Biochemist: How does an antibody grip a surface crowded with carboxylates, broken up by a few basic and greasy side chains? That is the problem at this site on a GOLD domain-containing protein from Araneoidea.

The target is: MKKSERKLYLSPGVKRLSVTRFAKAELTFDVKIPNSYLEWEFETKSKDIGFGVYFKAHSVNKPKAIEIVPKQRIDTCFEPEAGVYRCEKPGTYILLFDNSYSWFYPKEIFYKTKINLPGEDGSEAIEPLA

The starting Fv is: VH: QVQLLESGGGLVQPGGSLRLSCAASGFTIGTKIMSWVRQAPGKGLEWVSGIHQYNNKKYYADSVKGRFTISRDNSKNTLYLQMNSLRAEDTAVYYCARLKLGLDLGPGLAYWGQGTLVTVSS VL: QSVLTQPPSASGTPGQRVTISCSGSSSIIEKRYISWYQQLPGTAPKLLIYKNNKRPSGVPDRFSGSKSGTSASLAISGLQSEDEADYYCSAFDLPSFSSVFGGGTKLTVL

A model of the two together, with the target as the first chain:
Amino acid sequence: MKKSERKLYLSPGVKRLSVTRFAKAELTFDVKIPNSYLEWEFETKSKDIGFGVYFKAHSVNKPKAIEIVPKQRIDTCFEPEAGVYRCEKPGTYILLFDNSYSWFYPKEIFYKTKINLPGEDGSEAIEPLA
Amino acid sequence: QVQLLESGGGLVQPGGSLRLSCAASGFTIGTKIMSWVRQAPGKGLEWVSGIHQYNNKKYYADSVKGRFTISRDNSKNTLYLQMNSLRAEDTAVYYCARLKLGLDLGPGLAYWGQGTLVTVSS
Amino acid sequence: QSVLTQPPSASGTPGQRVTISCSGSSSIIEKRYISWYQQLPGTAPKLLIYKNNKRPSGVPDRFSGSKSGTSASLAISGLQSEDEADYYCSAFDLPSFSSVFGGGTKLTVL
């Protein structure tokens, strides 16, 4: 199978995240303005990665995470995975990268993320809290 | 390798119904943002409907809201547009298109089918 | 009338530079990414320019986009006969996942 000639890891400003075997990693975003948009793009160096998006409300002591994008294994061998979510409520939004199923292989994730305020088309990227 | 192929167009009377199909290949349709765009003969492009990735939230132009329904069947890798209560002004070539996202690429309708003609006439 | 306004036609001779304008409100042009589509006769539209001034792979560098104030422009240098087509500007509205299209410009190569 042929891969795309364009790769995210060559993009300016790309970030890296390593997830060891049997482990998970999280990127955490504090969204203060309702109806902001969380955008992501990621690519594994090889193989696949479990991916999901979760939400915790600010207004609850010890809030439970709510699954807003169901966790599933994503293979990026043909193209990076890109998505967007409308953050209707303020709170903590979490991108989960789950490698807990992997017995032998760590995963290296190249990624970019951004939060757009309502009405914005792509101003400055906001770094994840974690 | 990405291909989109529309079908289901034809001649229909006002008030009738049609279902358009868009068969996708080279990617999995269920996790992508998909759109229908139409073009009346000799006229410009008009966005008709869209469906969000992951949560399947559906969006419609005001001109078709309540009459058209977008949907997809992931097992067949196919997008649909159910068109009810058709009017003469719905006569157009209907295109299936995929919105490509990415922080370097930005939003854009990067992949288009060849279109299917819908004619609404007595 | 379209929210994005384009001249209905434009023309040029081979080798020349032609520009096609796209105007609208500041809330659309200033605040949104502008894309451009080429539609050759009898074919589907093709993405020509995205993010105001970027070209997809396979689009020649003689096509360029720009944006200033309440206006965006598509420029075609070294005009060729195969550039005869309809050209549309577009803005994407993320909350509604809708594309707003200009009325289109028919480019004639003389």
């Amino acid at each position: 199978m042929k891969k795309s000639e364009r790769k995210l890891y060559l993009s300016p400003g790309v970030k890296r995240l390593s997830v060891t075997r049997f482990a998970k990693a999280e990127l955490t975003f504090d969204v203060k303005i309702p109806n902001s948009y969380l955008e992501w793009e990621f690519e594994t160096k090889s193989k696949d990665i479990g991916f999901g998006v979760y939400f915790k409300a600010h207004s609850v002591n010890k809030p439970k995470a709510i699954e807003i994008v169901p966790k599933q294994r994503i293979d990026t061998c043909f193209e990076p995975e890109a998505g967007v979510y409308r953050c209707e409520k303020p709170g903590t939004y979490i991108l989960l990268f789950d490698n807990s199923y992997s017995w032998f292989y760590p995963k290296e994730i190249f990624y970019k993320t951004k939060i757009n305020l309502p009405g914005e088309d792509g101003s400055e990227a906001i770094e994840p809290l974690a | 390798q990405v291909q989109l192929l529309e079908s289901g167009g034809g001649l229909v009377q006002p008030g009738g119904s049609l279902r358009l199909s868009c068969a996708a290949s080279g990617f999995t349709i269920g996790t992508k943002i998909m759109s229908w765009v139409r073009q009346a003969p000799g006229k410009g492009l008009e966005w008709v409907s869209g469906i969000h990735q992951y949560n399947n939230k559906k969006y419609y132009a005001d001109s078709v809201k309540g009459r058209f329904t977008i949907s997809r069947d992931n097992s067949k890798n196919t997008l649909y547009l159910q068109m009810n209560s058709l009017r003469a002004e719905d006569t157009a070539v209907y295109y299936c298109a995929r919105l490509k996202l990415g922080l370097d690429l930005g939003p854009g309708l990067a992949y288009w089918g060849q279109g299917t003609l819908v004619t609404v006439s007595s | 009338q379209s929210v994005l306004t384009q001249p209905p036609s434009a023309s040029g001779t081979p080798g020349q530079r032609v520009t096609i304008s796209c105007s609208g409100s500041s809330s659309i042009i200033e605040k949104r990414y502008i894309s451009w589509y080429q539609q050759l006769p009898g074919t589907a539209p093709k993405l020509l320019i995205y993010k105001n001034n970027k070209r997809p792979s396979g689009v020649p560098d003689r096509f360029s986009g720009s944006k200033s104030g309440t206006s965006a422009s598509l420029a075609i240098s070294g005009l060729q006969s195969e550039d005869e087509a309809d050209y549309y500007c577009s803005a994407f509205d993320l909350p509604s996942f809708s594309s707003v299209f200009g009325g289109g410009t028919k480019l004639t190569v003389l």

Structural biologist: Every structure and verdict on binding here is a prediction, untested by experiment. Numbering is sequential along each chain; H: and L: mark the antibody's heavy and light chains, and unprefixed residues are the target's.

Biochemist: What does H:Tyr54Asp/L:Leu94Ile do in the first round?

Structural biologist: It is predicted to bind worse, so the start remains the working design. H:Tyr54 lies against Trp40 and Val69 and hydrogen-bonds to Glu81; aspartate keeps none of this, and the neighbouring H:Gln53 loses its hold as the antibody shifts. L:Ile94 preserves leucine's contacts, making the missing ring the likelier cause.

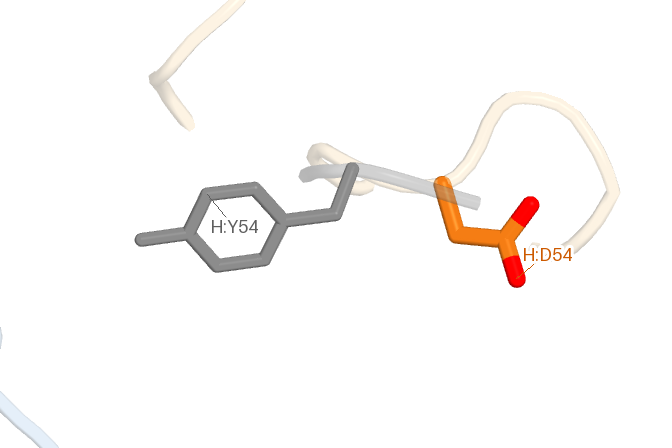
H:Tyr54Asp, with the old binder laid onto the new pose, has the old side chain gray and the new orange; target residues, blue elsewhere, are too distant to draw. Only one of the repeated predictions is pictured each time, with dashes for its possible hydrogen bonds; some don't hold up in repeat predictions, and the text doesn't count them.

Biochemist: And H:Thr31Val/H:Leu105Asp?

Structural biologist: The pair is predicted to be neutral and is dropped. Valine, like threonine, only grazes Glu81, while H:Asp105 sits near the like-charged Glu41. The antibody moves, trading hydrogen bonds to the Val84 backbone for contacts with Glu81 and Ala82.

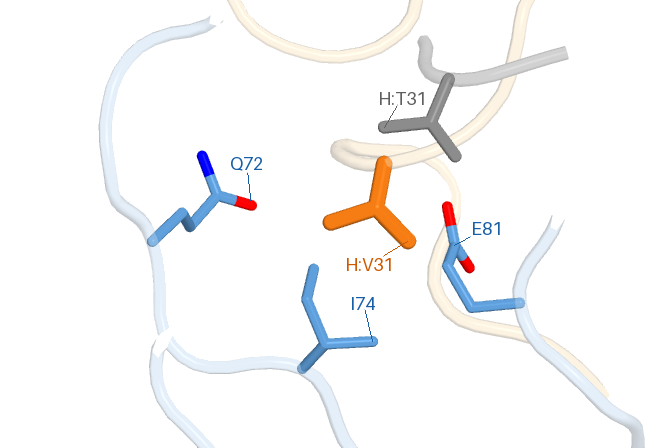
H:Thr31Val is shown with Gln72, Ile74 and Glu81.

Biochemist: What about H:Arg98Lys/L:Leu94Lys?

Structural biologist: The modelled interface is about as good as before, and neither is kept. H:Lys98 maintains the salt bridge to Glu79. L:Lys94 stays against Tyr37 and pairs with Glu39 and Asp121, but gives up leucine's contact with Val84, so gains and losses may cancel.

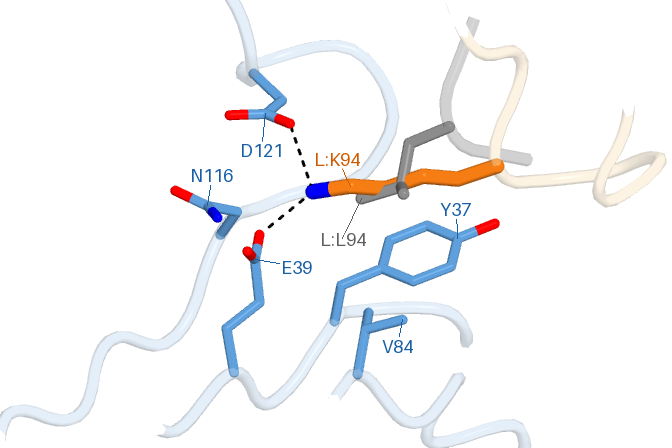
L:Leu94Lys appears among Tyr37, Glu39, Val84, Asn116 and Asp121.

Biochemist: How does H:Phe27Trp/H:Asp104Ser fare?

Structural biologist: Predicted binding holds level, so the working design stands. H:Asp104 hydrogen-bonds to Ser11 and pairs with Lys112; serine bonds to Glu41 instead, perhaps a fair exchange. H:Trp27 loses only a faint touch on Glu79.

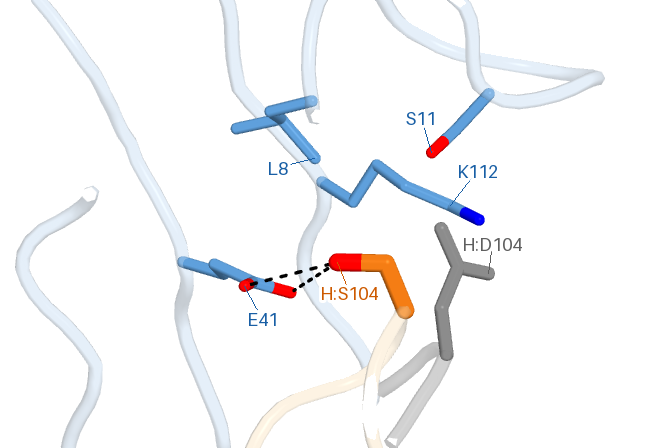
H:Asp104Ser is drawn with Leu8, Ser11, Glu41 and Lys112.

Biochemist: And H:Lys58Pro/L:Arg32Tyr?

Structural biologist: This too is predicted to be neutral and is set aside. Position H:58 has no lasting contact either way. Tyrosine gives up the contact L:Arg32 makes with Asp121, which apparently contributes little.

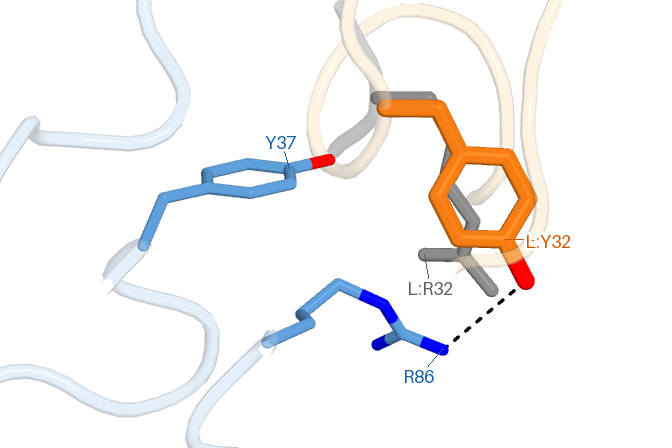
L:Arg32Tyr is shown with Tyr37 and Arg86, the old binder overlaid on the new pose.

Biochemist: What comes of L:Tyr33Leu/L:Leu94Glu?

Structural biologist: No real change in predicted binding, and neither is adopted. Both residues at L:33 merely brush the target. L:Glu94 leaves Val84, hydrogen-bonds to Tyr37 and pairs with Arg86, but the accompanying shift costs H:His52 and H:Asp104 hydrogen bonds, possibly offsetting that gain.

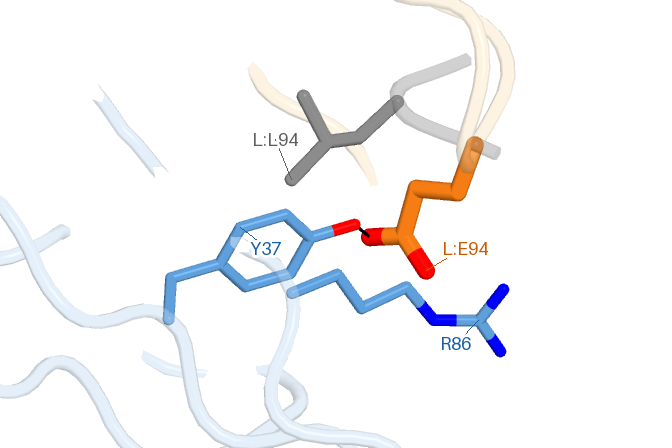
L:Leu94Glu appears beside Tyr37 and Arg86, the old binder overlaid on the new pose.

Biochemist: What about H:Leu103Ile/L:Leu94Lys?

Structural biologist: The modelled interface improves, and this becomes the working design. H:Ile103 keeps the backbone hydrogen bond to Glu41 and the packing against Lys112 and Thr113, exchanging Trp40 for Lys114, while its loop neighbours settle onto Glu41. L:Lys94 again bridges to Glu39 and Asp121, now without surrendering Val84. Since that lysine also belongs to a neutral pair, the credit cannot be cleanly assigned.

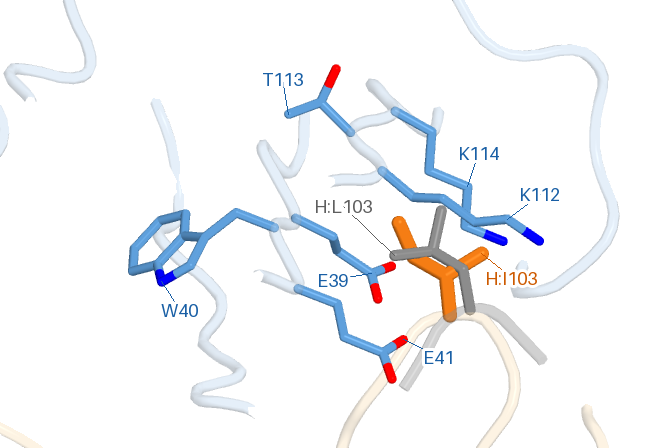
H:Leu103Ile is drawn with Glu39, Trp40, Glu41, Lys112, Thr113 and Lys114.

Biochemist: And from there, L:Lys31Arg/L:Lys94Leu?

Structural biologist: That is predicted to destabilize the complex, so both lysines stay. Leucine still covers Tyr37 and Val84 but cannot pair with Glu39 or Asp121. L:Arg31 loses lysine's salt bridge to Glu120 and backbone bond to Asp121. A looser hold on these acids plausibly explains the result, though either mutation could be responsible.

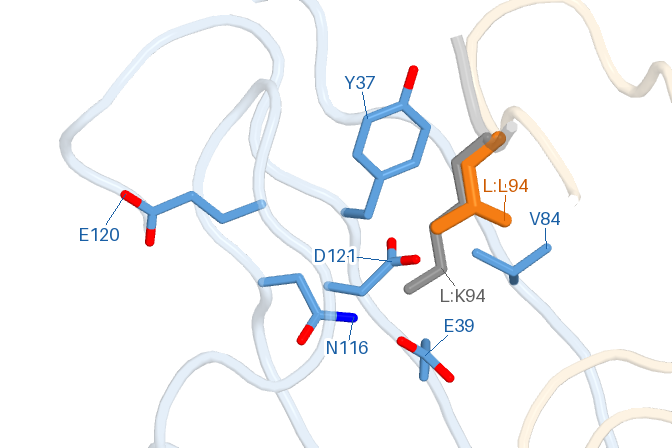
L:Lys94Leu appears with Tyr37, Glu39, Val84, Glu120 and Asp121.

Biochemist: What does H:Tyr54Phe/H:Asp104Glu do?

Structural biologist: It is predicted to bind about equally and is not carried forward. Phenylalanine loses the hydrogen bond to Glu81 but still rests on Trp40 and Val69, suggesting that the ring matters more than the hydroxyl. Glutamate preserves the salt bridge to Lys112.

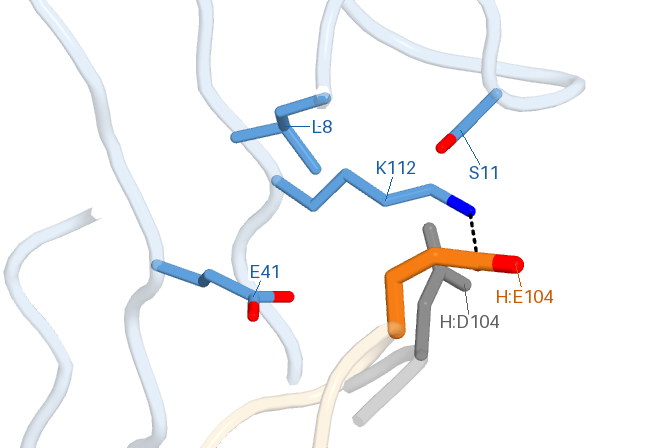
H:Asp104Glu is shown with Leu8, Ser11, Glu41 and Lys112.

Biochemist: And H:Tyr54Val/H:Asp104Pro, at the same positions?

Structural biologist: The modelled interface deteriorates, and the pair is discarded. Valine meets Ile68 in place of Trp40, Val69 and Glu81. Proline, lacking both a carboxylate and a backbone NH, loses the links to Ser11, Glu41 and Lys112. Both losses may count.

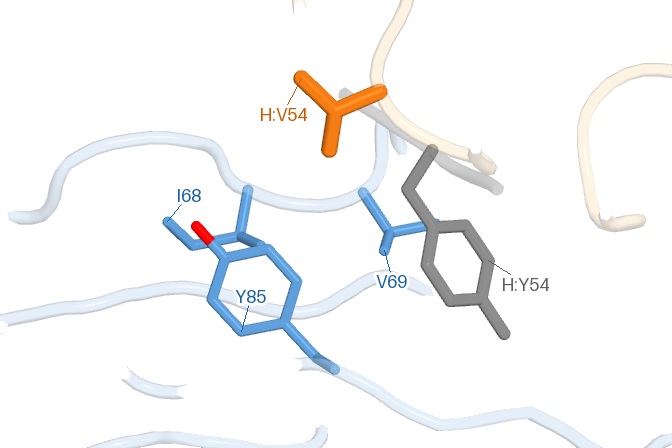
H:Tyr54Val is drawn with Ile68, Val69 and Tyr85, the old binder overlaid on the new pose.

Biochemist: How about L:Tyr33Phe/L:Ser57Thr?

Structural biologist: The prediction is neutral, leaving the working design alone. Either ring at L:33 leans on Asp121, and the hydrogen bond there uses the antibody's backbone, so the hydroxyl seems dispensable. Position L:57 stays out of contact.

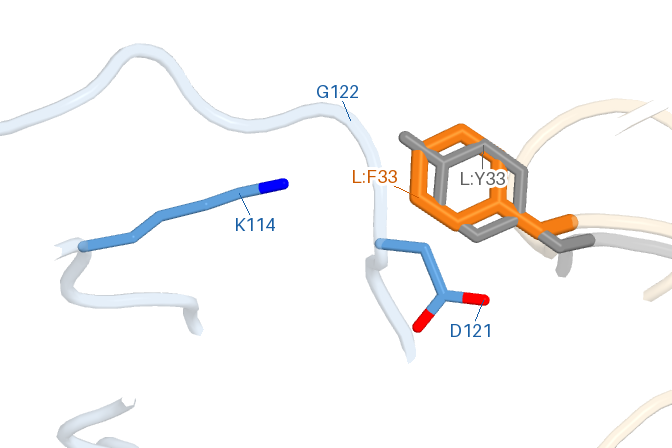
L:Tyr33Phe appears with Lys114, Asp121 and Gly122.

Biochemist: What happens with H:Phe27Leu/H:Lys32His?

Structural biologist: It is predicted to be deleterious and is dropped. H:Lys32 pairs with both Glu79 and Glu81 in the working design, whereas the shorter, mostly uncharged histidine scarcely reaches them. Position H:27 makes no firm contact, so the lost charge is the likelier cause, even though H:Lys100 picks up Glu79.

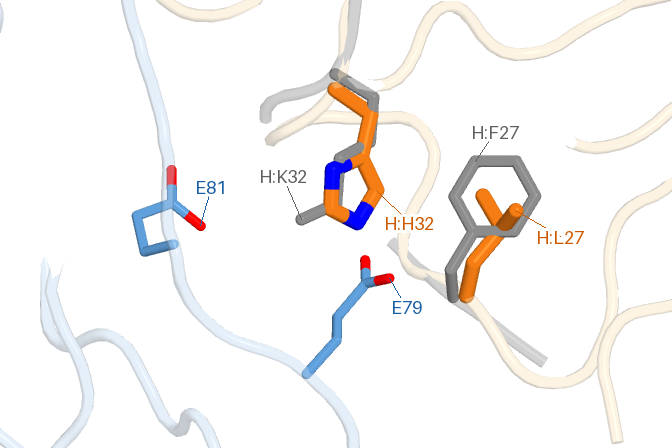
H:Phe27Leu/H:Lys32His is shown with Glu79 and Glu81.

Biochemist: And H:Thr31Arg/L:Asp93Gly?

Structural biologist: This is predicted to bind far better and becomes the working design. Where threonine only skims the surface, H:Arg31 lies along Ile74 and takes over the Glu81 salt bridge from H:Lys32. The antibody shifts, bringing H:Ile103 onto Trp40 and L:Pro95 onto Arg86. Position L:93 has no stable contact, but removing an acid near an acidic target, or freeing the loop, could also help.

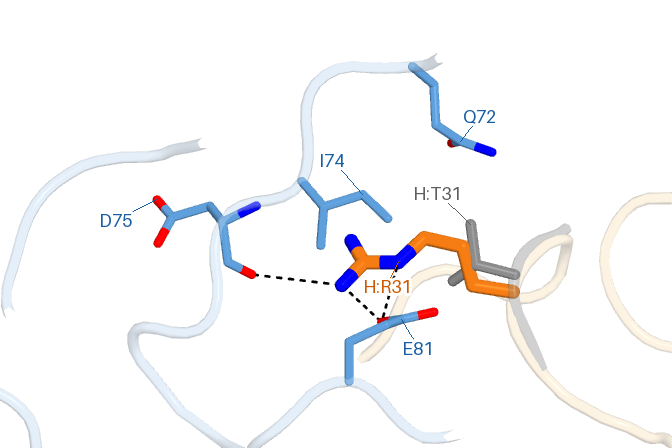
H:Thr31Arg is drawn with Gln72, Ile74, Asp75 and Glu81.

Biochemist: What about H:Phe27His/H:Lys100Asn?

Structural biologist: Predicted binding hardly moves, and neither is kept. Both positions look peripheral: histidine grazes Glu79 as phenylalanine does, and asparagine loses only a glancing contact with Glu5.

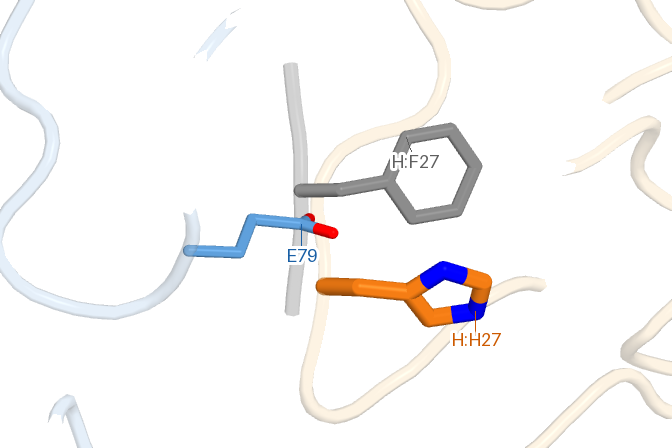
H:Phe27His appears beside Glu79.

Biochemist: How does H:Lys32Gln/L:Pro95Ser fare?

Structural biologist: It is predicted to stabilize the complex, and both mutations join the working design. L:Ser95 replaces proline's packing against Arg86 with a backbone hydrogen bond, and H:His52 regains its bond to Val84, although H:Tyr54 leaves Trp40. Glutamine forfeits the Glu79 salt bridge. Unlike in the H:Lys32His round, H:Arg31 now holds Glu81, which may make the lysine expendable, but neither mutation is tested alone.

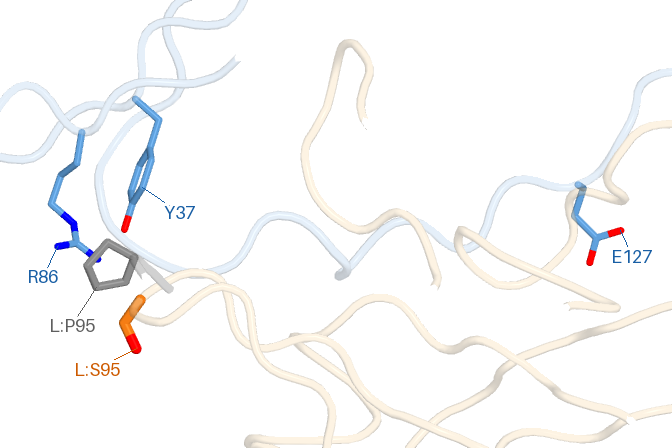
L:Pro95Ser is shown with Tyr37, Arg86 and Glu127.

Biochemist: And H:Lys57Arg/H:Ile103Ser?

Structural biologist: The modelled interface deteriorates sharply, so the pair is rejected. H:Ile103 nestles against two strands, Glu39 to Glu41 and Lys112 to Lys114; serine offers only hydrogen bonds to Glu41, and the antibody shifts. H:Arg57 keeps the Glu88 salt bridge while pressing against the like-charged Arg86. Lost nonpolar packing is the likelier explanation, though the arginine may contribute.

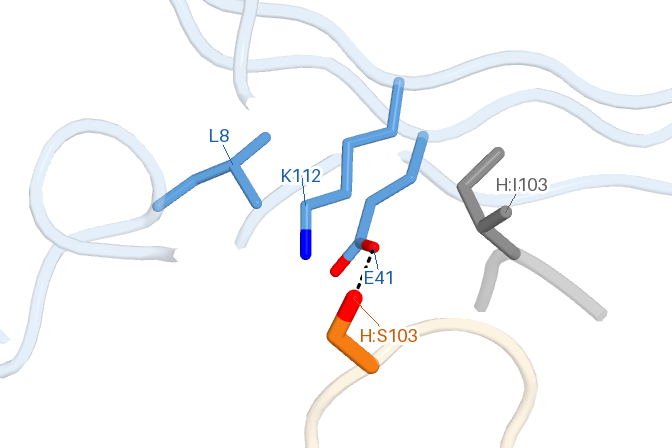
H:Ile103Ser is drawn with Leu8, Glu41 and Lys112, the old binder overlaid on the new pose.

Biochemist: Which design is best overall?

Structural biologist: The one carrying H:Thr31Arg/H:Lys32Gln/H:Leu103Ile/L:Asp93Gly/L:Leu94Lys/L:Pro95Ser. It is predicted to bind far better than the start, with a confidently modelled interface.

Its sequence is: VH: QVQLLESGGGLVQPGGSLRLSCAASGFTIGRQIMSWVRQAPGKGLEWVSGIHQYNNKKYYADSVKGRFTISRDNSKNTLYLQMNSLRAEDTAVYYCARLKLGIDLGPGLAYWGQGTLVTVSS VL: QSVLTQPPSASGTPGQRVTISCSGSSSIIEKRYISWYQQLPGTAPKLLIYKNNKRPSGVPDRFSGSKSGTSASLAISGLQSEDEADYYCSAFGKSSFSSVFGGGTKLTVL

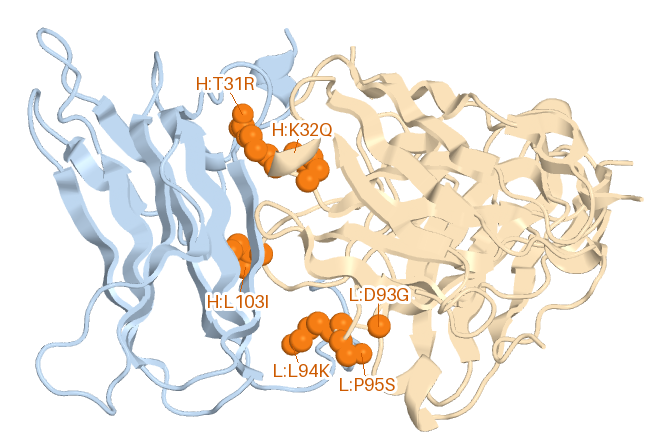
The whole final complex has the target pale blue, the binder pale orange and the side chains that differ from the start as orange spheres.

Biochemist: So what does this target want from a binder?

Structural biologist: The predictions favor nonpolar packing on the strands, surrounded by positive charges that reach particular acids. The packing comes from a branched aliphatic side chain at H:103, an aromatic ring at H:54 against Val69, and L:Phe97 over Tyr37 and Val84. The charges are H:Arg31 at Glu81, a basic residue at H:98 for Glu79, and L:Lys94 at Asp121. H:His52 and H:Gln53 add hydrogen bonds to the target's backbone, and the backbone of L:Ser95 bonds to Arg86.

Because the mutations come in pairs, individual preferences remain inferences. Still, the predictions argue against small or polar replacements for the H:54 ring, serine at H:103, proline at H:104, and removing the positive partner of Glu81 or Asp121 without supplying another.